A histidine sits among leucines, a valine and charged side chains on a largely helical face of the target, a DUF892 family protein from Ktedonosporobacter rubrisoli. Its partner here is an 80-residue minibinder. All structures are computer models, and every binding outcome is predicted from them, not measured.

Target sequence: MAIQNPQELFYYDLCAMYDGEQKLALLLPLLAQEAQIPEVKEAFSEHHQQTLLHIVNLERCFQIAGKQQMPLENHTFAGLRKDHDVFLEQQPSQAELMMFALNAAYKSEFLEMAAYNSLIDAATCLGMRDCLPLLQENLQQEQETAKKLAVLIHKFALLTVK

Starting binder: GFSARFRAARRALERAGRPNFFAFTFEDPSGDPVLLTIARSPEEIIARVLDLEGKRTRLTRPPSTSLETIARAAYERSIQ

Backbone model:
């Protein structure tokens, strides 16, 4: 089906973000398993729990819109997993794997913040008032997580140079 | 086990005000993460499973089916 109006674009973008969150929900447990430092492992596990909530919020948005999710591959988020798999083939040290994983999660937060801001703008313009609090909750959590990850990245970048 | 971890995750989502929607990650026999999502509507309850290879499984049940019942059915189907 051709995408010809803002409602169709909003639905397409919602499906893409839903797939992206699902991909993160599968990636984050792998990152938590790999992390050997408890603080980092806990950060990935907390992020995973929030991602599950984000999926639930998107499921509710679909129900509010009276639509079912269309199967859609989010190649941007799929690429985060592929990059991780390729990096593992380089046989990285535990320290560098941890830094790579923290950076990957950090990048995902910015991709998600951009996506949620765009969805919120579209929902506002379309008058989809019931979805807005759910999308805003997801955005707020991504903003908070990005700040936590930045602190961890800085902390452990200093330690790995020493 | 699965049932205890599922109930703990369900209780957390119910406290967040989402009693008809559920998302949970479990491990397959190989130890790989698998995503389970459940959505209940007046017409039906749907469980969806997604694995690391991108394989999707969908189960649909009458809307009165408990979240635990459809979750267990989806788990069992996904590991076969």
């Amino acid at each position: 089906m051709a995408i010809q109006n803002p409602q169709e674009l909003f639905y397409y973008d919602l499906c893409a973000m839903y797939d992206g969150e699902q991909k993160l929900a599968l990636l984050l447990p792998l990152l938590a398993q790999e992390a050997q430092i408890p603080e980092v492992k806990e950060a990935f596990s907390e992020h995973h729990q929030q991602t599950l909530l984000h999926i639930v919020n998107l499921e509710r948005c679909f129900q509010i819109a009276g639509k079912q999710q269309m199967p859609l591959e989010n190649h941007t988020f799929a690429g985060l997993r592929k990059d991780h798999d390729v990096f593992l083939e380089q046989q990285p040290s535990q320290a560098e794997l941890m830094m790579f994983a923290l950076n990957a999660a950090y990048k995902s937060e910015f991709l998600e913040m951009a996506a949620y801001n765009s969805l919120i703008d579209a929902a506002t313009c379309l008058g989809m008032r019931d979805c807005l609090p759910l999308l805003q909750e997801n955005l707020q959590q991504e903003q908070e997580t990005a700040k936590k990850l930045a602190v961890l990245i800085h902390k452990f970048a200093l330690l790995t140079v020493k | 086990g699965f049932s205890a971890r599922f109930r703990a995750a369900r209780r957390a989502l119910e406290r967040a005000g989402r009693p008809n929607f559920f998302a949970f990650t479990f491990e397959d026999p190989s130890g790989d993460p698998v995503l389970l999502t459940i959505a209940r509507s007046p017409e039906e309850i749907i469980a969806r499973v997604l694995d690391l290879e991108g394989k999707r499984t969908r189960l649909t049940r009458p809307p009165s089916t408990s979240l635990e019942t459809i979750a267990r059915a989806a788990y069992e189907r996904s590991i076969q």

Every swap is made in the binder, on the best design so far, and is judged against that design.

## Variant 1

Glutamate 53 to aspartate comes with arginine 56 to threonine. Glu53 has no steady contact, while Arg56 forms a salt bridge with target Asp19 and a hydrogen bond with Gln22, near the like-charged Lys23. What's the predicted binding outcome?

A reduction. Neither new residue holds a contact, and threonine is probably too short to replace arginine's bonds.

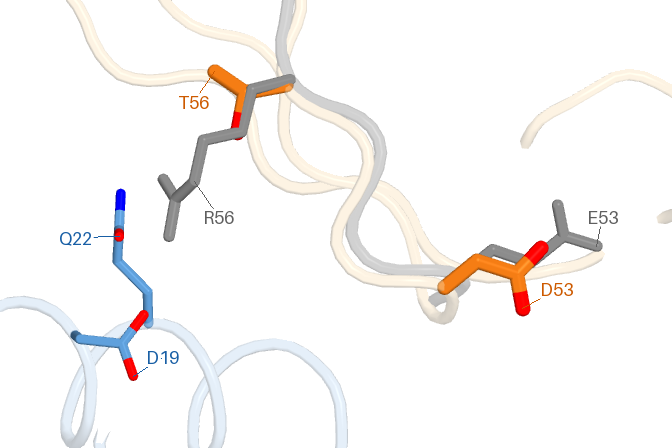
Arginine 56 to threonine, made with glutamate 53 to aspartate, is shown near target Asp19 and Gln22, with old side chains gray, new ones orange and target residues blue. Here and below, any dashes link polar atoms that lie close in one sampled model; the description keeps to bonds found in a majority of the models.

## Variant 2

The swaps are threonine 25 to methionine and leucine 52 to tyrosine. Thr25 touches and hydrogen-bonds to target His48. Binder Leu52 rests against target Leu30 and Arg81, bonding to the latter through the backbone. What's the verdict?

Unfavourable, with much weaker predicted binding. The model cannot place the binder reliably. Losing threonine's hydroxyl or adding tyrosine's bulk could be responsible.

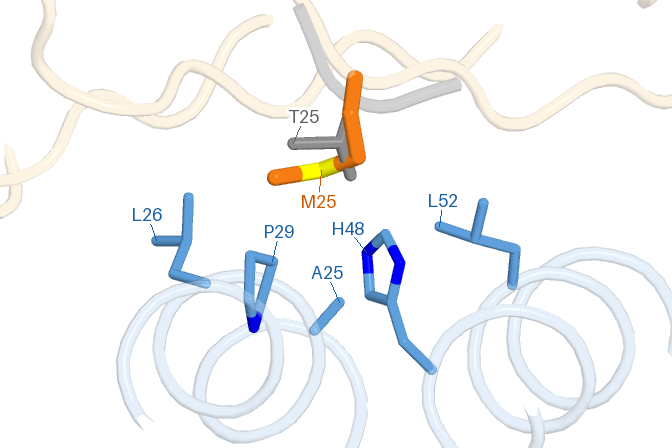
Threonine 25 to methionine is shown near target His48, Leu26 and Leu52.

## Variant 3

Leucine 35 to proline joins glutamate 44 to leucine and leucine 52 to methionine. Leu35 nestles among target Gln22, Ala25, Leu26 and Ile55, Glu44 grazes Gln68, and binder Leu52 meets Leu30 and Arg81. Is this favourable or unfavourable?

Strongly unfavourable in the prediction, with no trustworthy complex. Proline tends to disrupt strands like the one holding position 35, though the other swaps may contribute.

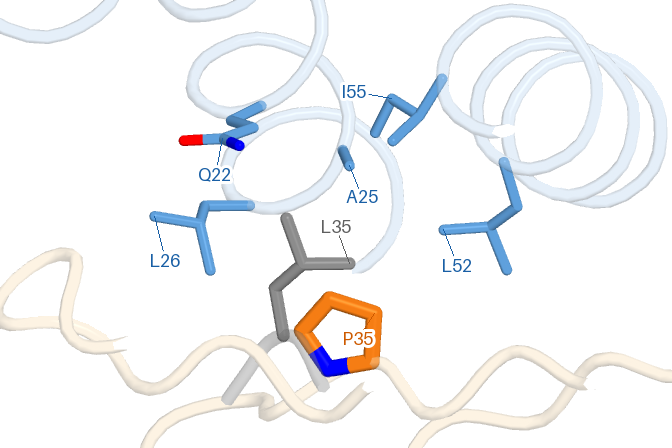
Leucine 35 to proline is shown near target Gln22, Ala25, Leu26 and Ile55.

## Variant 4

The swaps are arginine 18 to isoleucine, alanine 39 to histidine and arginine 48 to asparagine. Arg18 touches target Val56, hydrogen-bonds to Asn57 and pairs with Glu137. Ala39 brushes Glu59, and Arg48 bonds to Gln69. True or false: this variant is predicted to bind less tightly.

True. Ile18 touches target Val56 and Arg60, His39 skims Glu59 and Gln63, and Asn48 holds nothing. New bonds to target Gln33 apparently cannot offset the arginines' lost bonds and thinner packing nearby.

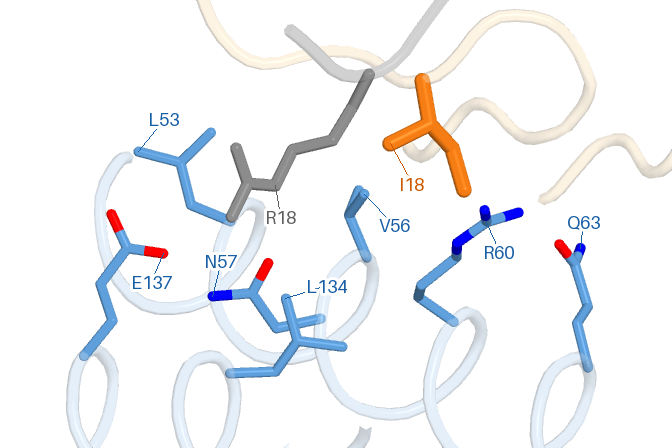
Arginine 18 to isoleucine is shown near target Val56, Asn57, Arg60 and Glu137.

## Variant 5

Alanine 23 to phenylalanine accompanies arginine 48 to methionine and leucine 50 to isoleucine. Ala23 sits against target Leu52, Arg48 bonds to Gln69, and Leu50 lies on Gln22 and Leu26. How would you characterise the effect?

Unfavourable: predicted binding suffers badly, and the binder's position becomes uncertain. A ring may not fit where alanine did, but no swap is isolated.

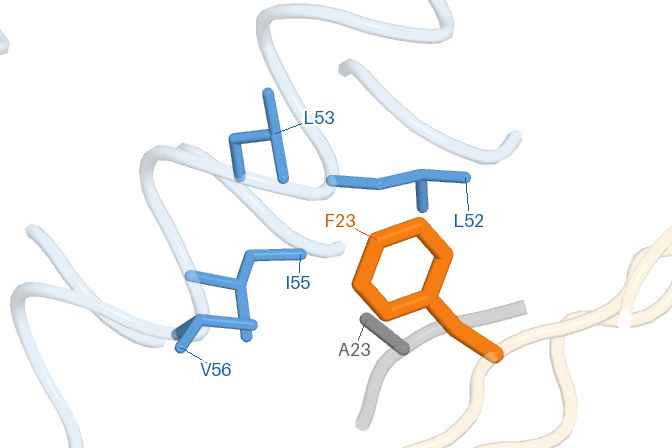
Alanine 23 to phenylalanine is shown near target Leu52, Ile55 and Val56.

## Variant 6

Glycine 31 to isoleucine alters a strand residue that only grazes target Gln33. Does it weaken binding?

Yes, greatly, according to the model, which finds no convincing arrangement. So faint a contact explains little. The binder's backbone may need a shape that glycine adopts more easily.

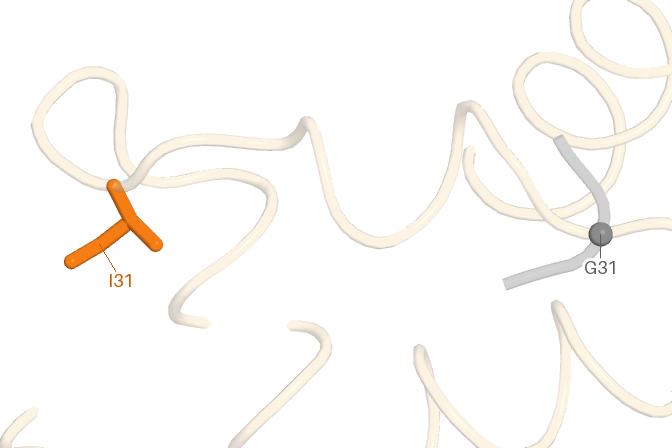
Glycine 31 to isoleucine is laid onto the earlier design's pose, with no target residue close enough to draw.

## Variant 7

The swaps are arginine 5 to leucine and arginine 58 to glutamate. Arg5 has no lasting contact, and Arg58 brushes target Gln68. What's the predicted outcome?

A reduction. Neither replacement engages the target, so contacts say little. The binder's loss of positive charge might matter.

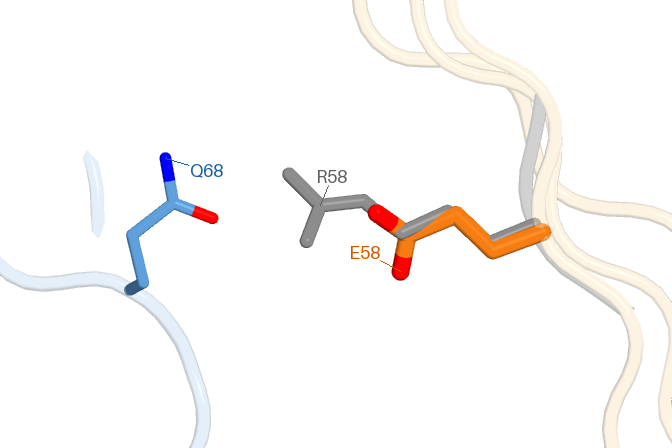
Arginine 58 to glutamate is shown near target Gln68.

## Variant 8

Leucine 35 to phenylalanine comes with alanine 39 to valine and isoleucine 46 to valine. Leu35 fits among target Gln22, Ala25, Leu26 and Ile55, while Ala39 and Ile46 skim Glu59 and Gln68 respectively. What's the verdict?

Unfavourable, with far weaker modelled binding and no dependable placement. Crowding at position 35 is plausible, though three residues change together.

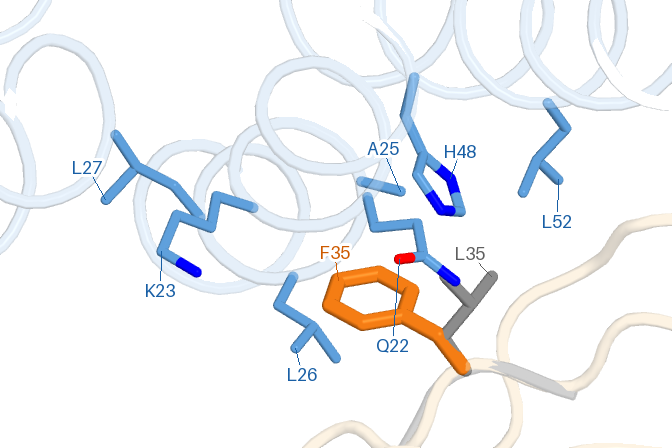
Leucine 35 to phenylalanine is laid onto the earlier design's pose near target Gln22, Ala25 and Leu26.

## Variant 9

Phenylalanine 24 to leucine changes a strand residue in faint contact with target Leu52. Is it favourable or unfavourable?

Favourable in the prediction, so Leu24 is carried forward. Its own contact stays faint. Binder Gly17 gains a backbone bond to target Arg60, while binder Leu52 loses its bond to Arg81. Any benefit seems indirect.

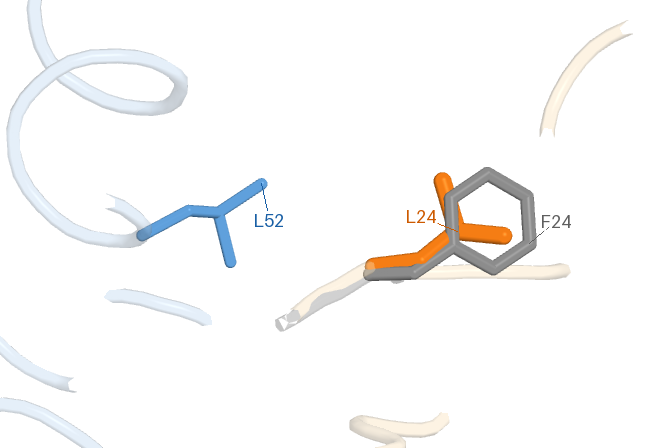
Phenylalanine 24 to leucine is shown near target Leu52.

## Variant 10

The swaps are leucine 24 to tyrosine, arginine 40 to histidine and leucine 50 to glutamate. Leu24 grazes target Leu52, Arg40 makes a backbone bond to Gln63, and Leu50 covers Gln22 and Leu26. True or false: predicted binding is less tight.

True. Tyr24 and His40 keep the old contacts. Glu50 still touches target Leu26 and pairs with Lys23, but it approaches the negative Asp19, and binder Arg56 loses its bond to Gln22. Repulsion may outweigh the new salt bridge.

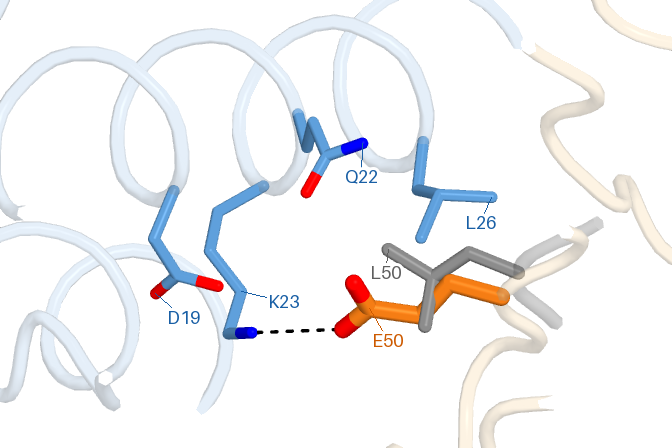
Leucine 50 to glutamate is shown near target Asp19, Gln22, Lys23 and Leu26.

## Variant 11

Leucine 52 to serine replaces a loop residue now lying against target Leu26, Leu30 and Arg81. How would you characterise its effect?

Unfavourable: modelled binding suffers. Ser52 hardly reaches target Leu26 and Arg81, and binder Pro33 slips off Pro29. A small polar group probably leaves this greasy patch poorly covered.

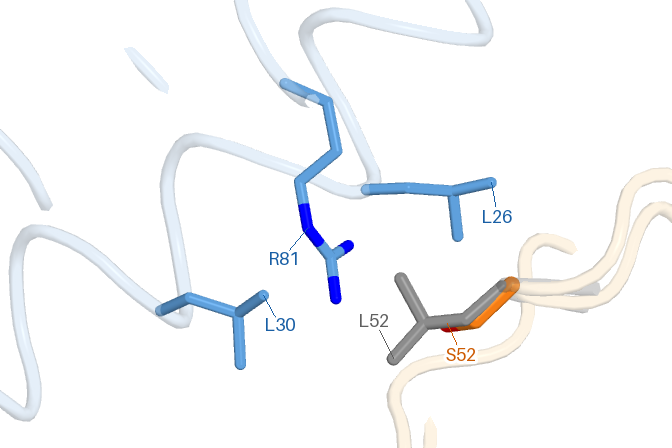
Leucine 52 to serine is shown near target Leu26, Leu30 and Arg81.

## Variant 12

Leucine 35 to tyrosine alone changes the residue seated among target Gln22, Ala25, Leu26 and Ile55. Does it weaken binding?

Yes, sharply in the prediction, and no reliable complex emerges. The spot seems too tight for a ring, consistent with the variant carrying Phe35.

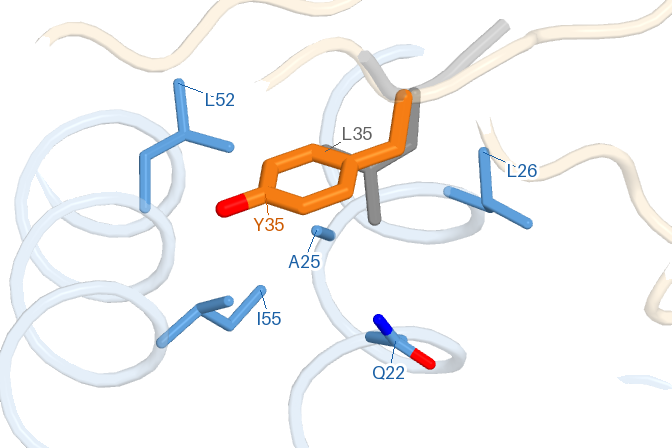
Leucine 35 to tyrosine is shown near target Gln22, Ala25, Leu26 and Ile55.

## Variant 13

Leucine 24 to tryptophan joins glutamate 27 to glutamine. Leu24 brushes target Leu52, and Glu27 brushes Gln33. What's the predicted outcome?

An improvement, and both are carried forward. Their contacts remain marginal. Binder Leu13 shifts from target Val56 to Leu52, and Arg18 leaves Val56. These movements do not explain the gain or show which swap earns it.

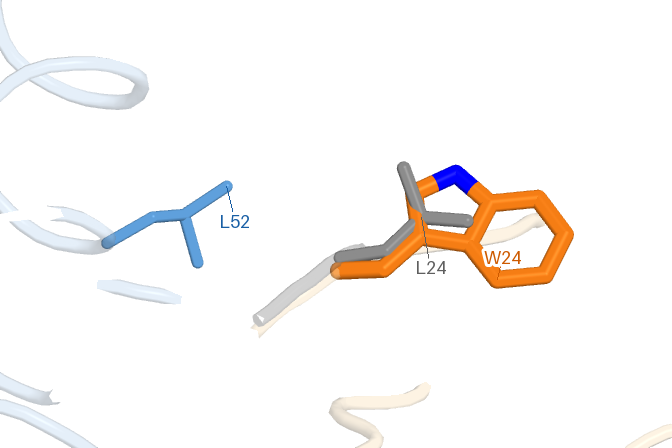
Leucine 24 to tryptophan is shown near target Leu52.

## Variant 14

Arginine 56 to threonine is now made alone. Arg56 still bonds to target Asp19 and Gln22, close to Lys23. What's the verdict?

Unfavourable, with weaker predicted binding. Thr56 makes no steady contact, though binder Ala12 now meets target Gln49. Arginine's bonds appear to be worth more than any repulsion from Lys23.

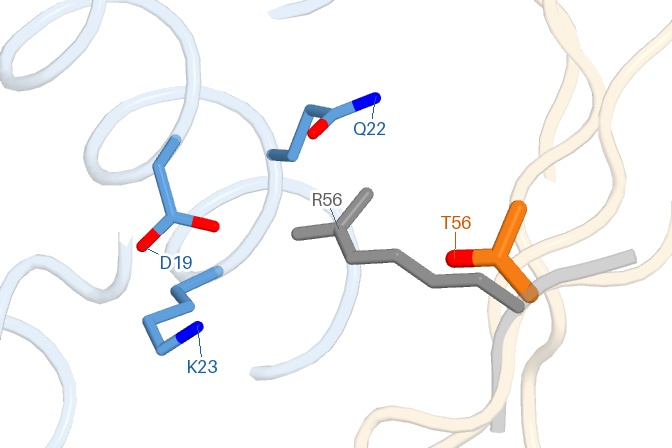
Arginine 56 to threonine is shown near target Asp19, Gln22 and Lys23.

## Variant 15

The swaps are arginine 5 to leucine, phenylalanine 22 to leucine and tryptophan 24 to leucine. Arg5 holds no contact, Phe22 skims target Val56 and Glu59, and Trp24 skims Leu52. Is this favourable or unfavourable?

Favourable in the model, and all three are kept. Leu5 stays clear of the target, while Leu22 and Leu24 just reach Val56 and Leu52 respectively. Binder Leu13 and Arg18 return to target Val56, and Arg18 bonds to Asn57. Better seating may explain the gain, but no single swap can be credited.

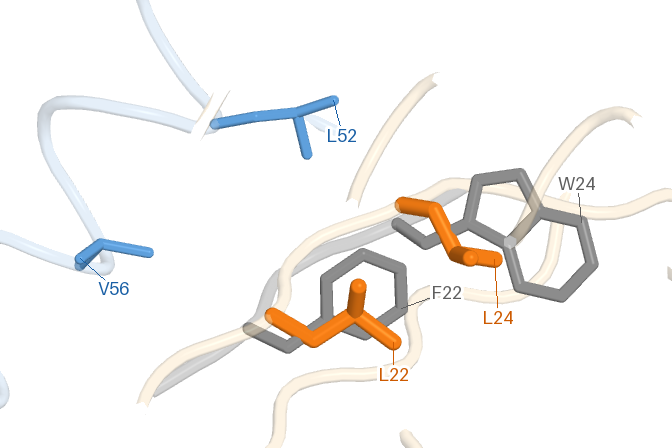
Phenylalanine 22 to leucine and tryptophan 24 to leucine are shown near target Leu52 and Val56.

## Variant 16

Leucine 13 to methionine alters a helix residue resting on target Val56. True or false: this variant binds less tightly.

False; predicted binding is roughly equal, and Leu13 stays. Met13 touches target Leu53 as well as Val56, so either hydrophobic side chain seems adequate.

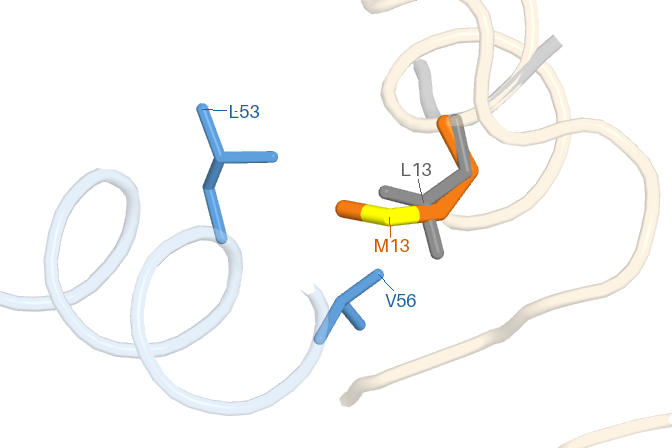
Leucine 13 to methionine is shown near target Leu53 and Val56.

## Variant 17

Phenylalanine 21 to isoleucine replaces a ring spread across target Val56, Glu59, Arg60 and Gln63. How would you characterise the effect?

Unfavourable: computed binding suffers. Ile21 touches the same residues, but binder Thr37 and Arg48 lose their bonds to target Glu59 and Gln69. The broad ring may position those strands better.

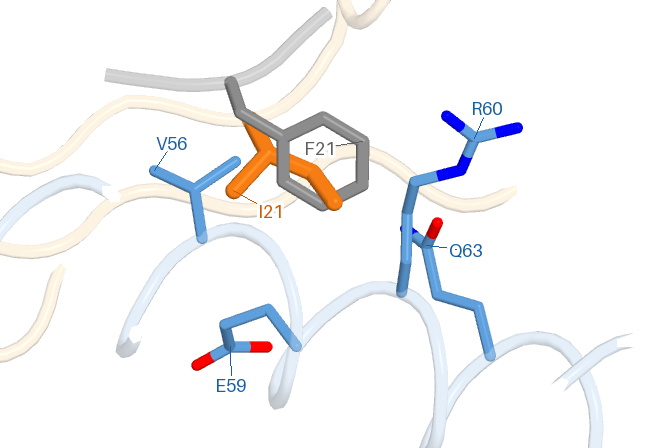
Phenylalanine 21 to isoleucine is shown near target Val56, Glu59, Arg60 and Gln63.

## What the target wants

The best design overall is variant 15, which carries Leu5, Leu22, Leu24 and Gln27. Its modelled interface is confident, and it is predicted to bind far better than the start.

Final binder: GFSALFRAARRALERAGRPNFLALTFQDPSGDPVLLTIARSPEEIIARVLDLEGKRTRLTRPPSTSLETIARAAYERSIQ

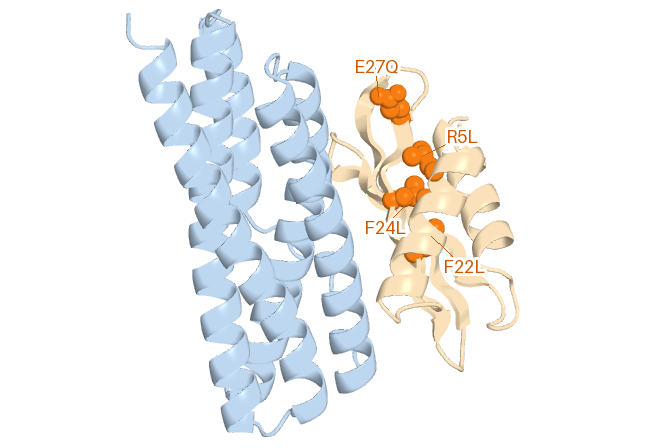
The whole final complex shows the target pale blue and the binder pale orange, with side chains that differ from the start as orange spheres.

The predictions favour keeping the central contacts, since every retained swap lies at or beyond the interface's edge. The binder does best with leucine at 35 and 52 against the target's Leu26 and Leu30 patch, phenylalanine at 21 over Val56 and Arg60, and arginine at 56 facing Asp19. Position 13 accepts leucine or methionine.

Evidence from combined swaps also favours binder Arg18 and Arg48 for long polar contacts, Thr25 for target His48, a small Ala23 and a hydrophobic Leu50. The changes to avoid are rings or proline at 35, a bulky replacement for Gly31, serine at 52, threonine at 56 and probably a negative charge at 50, beside target Asp19.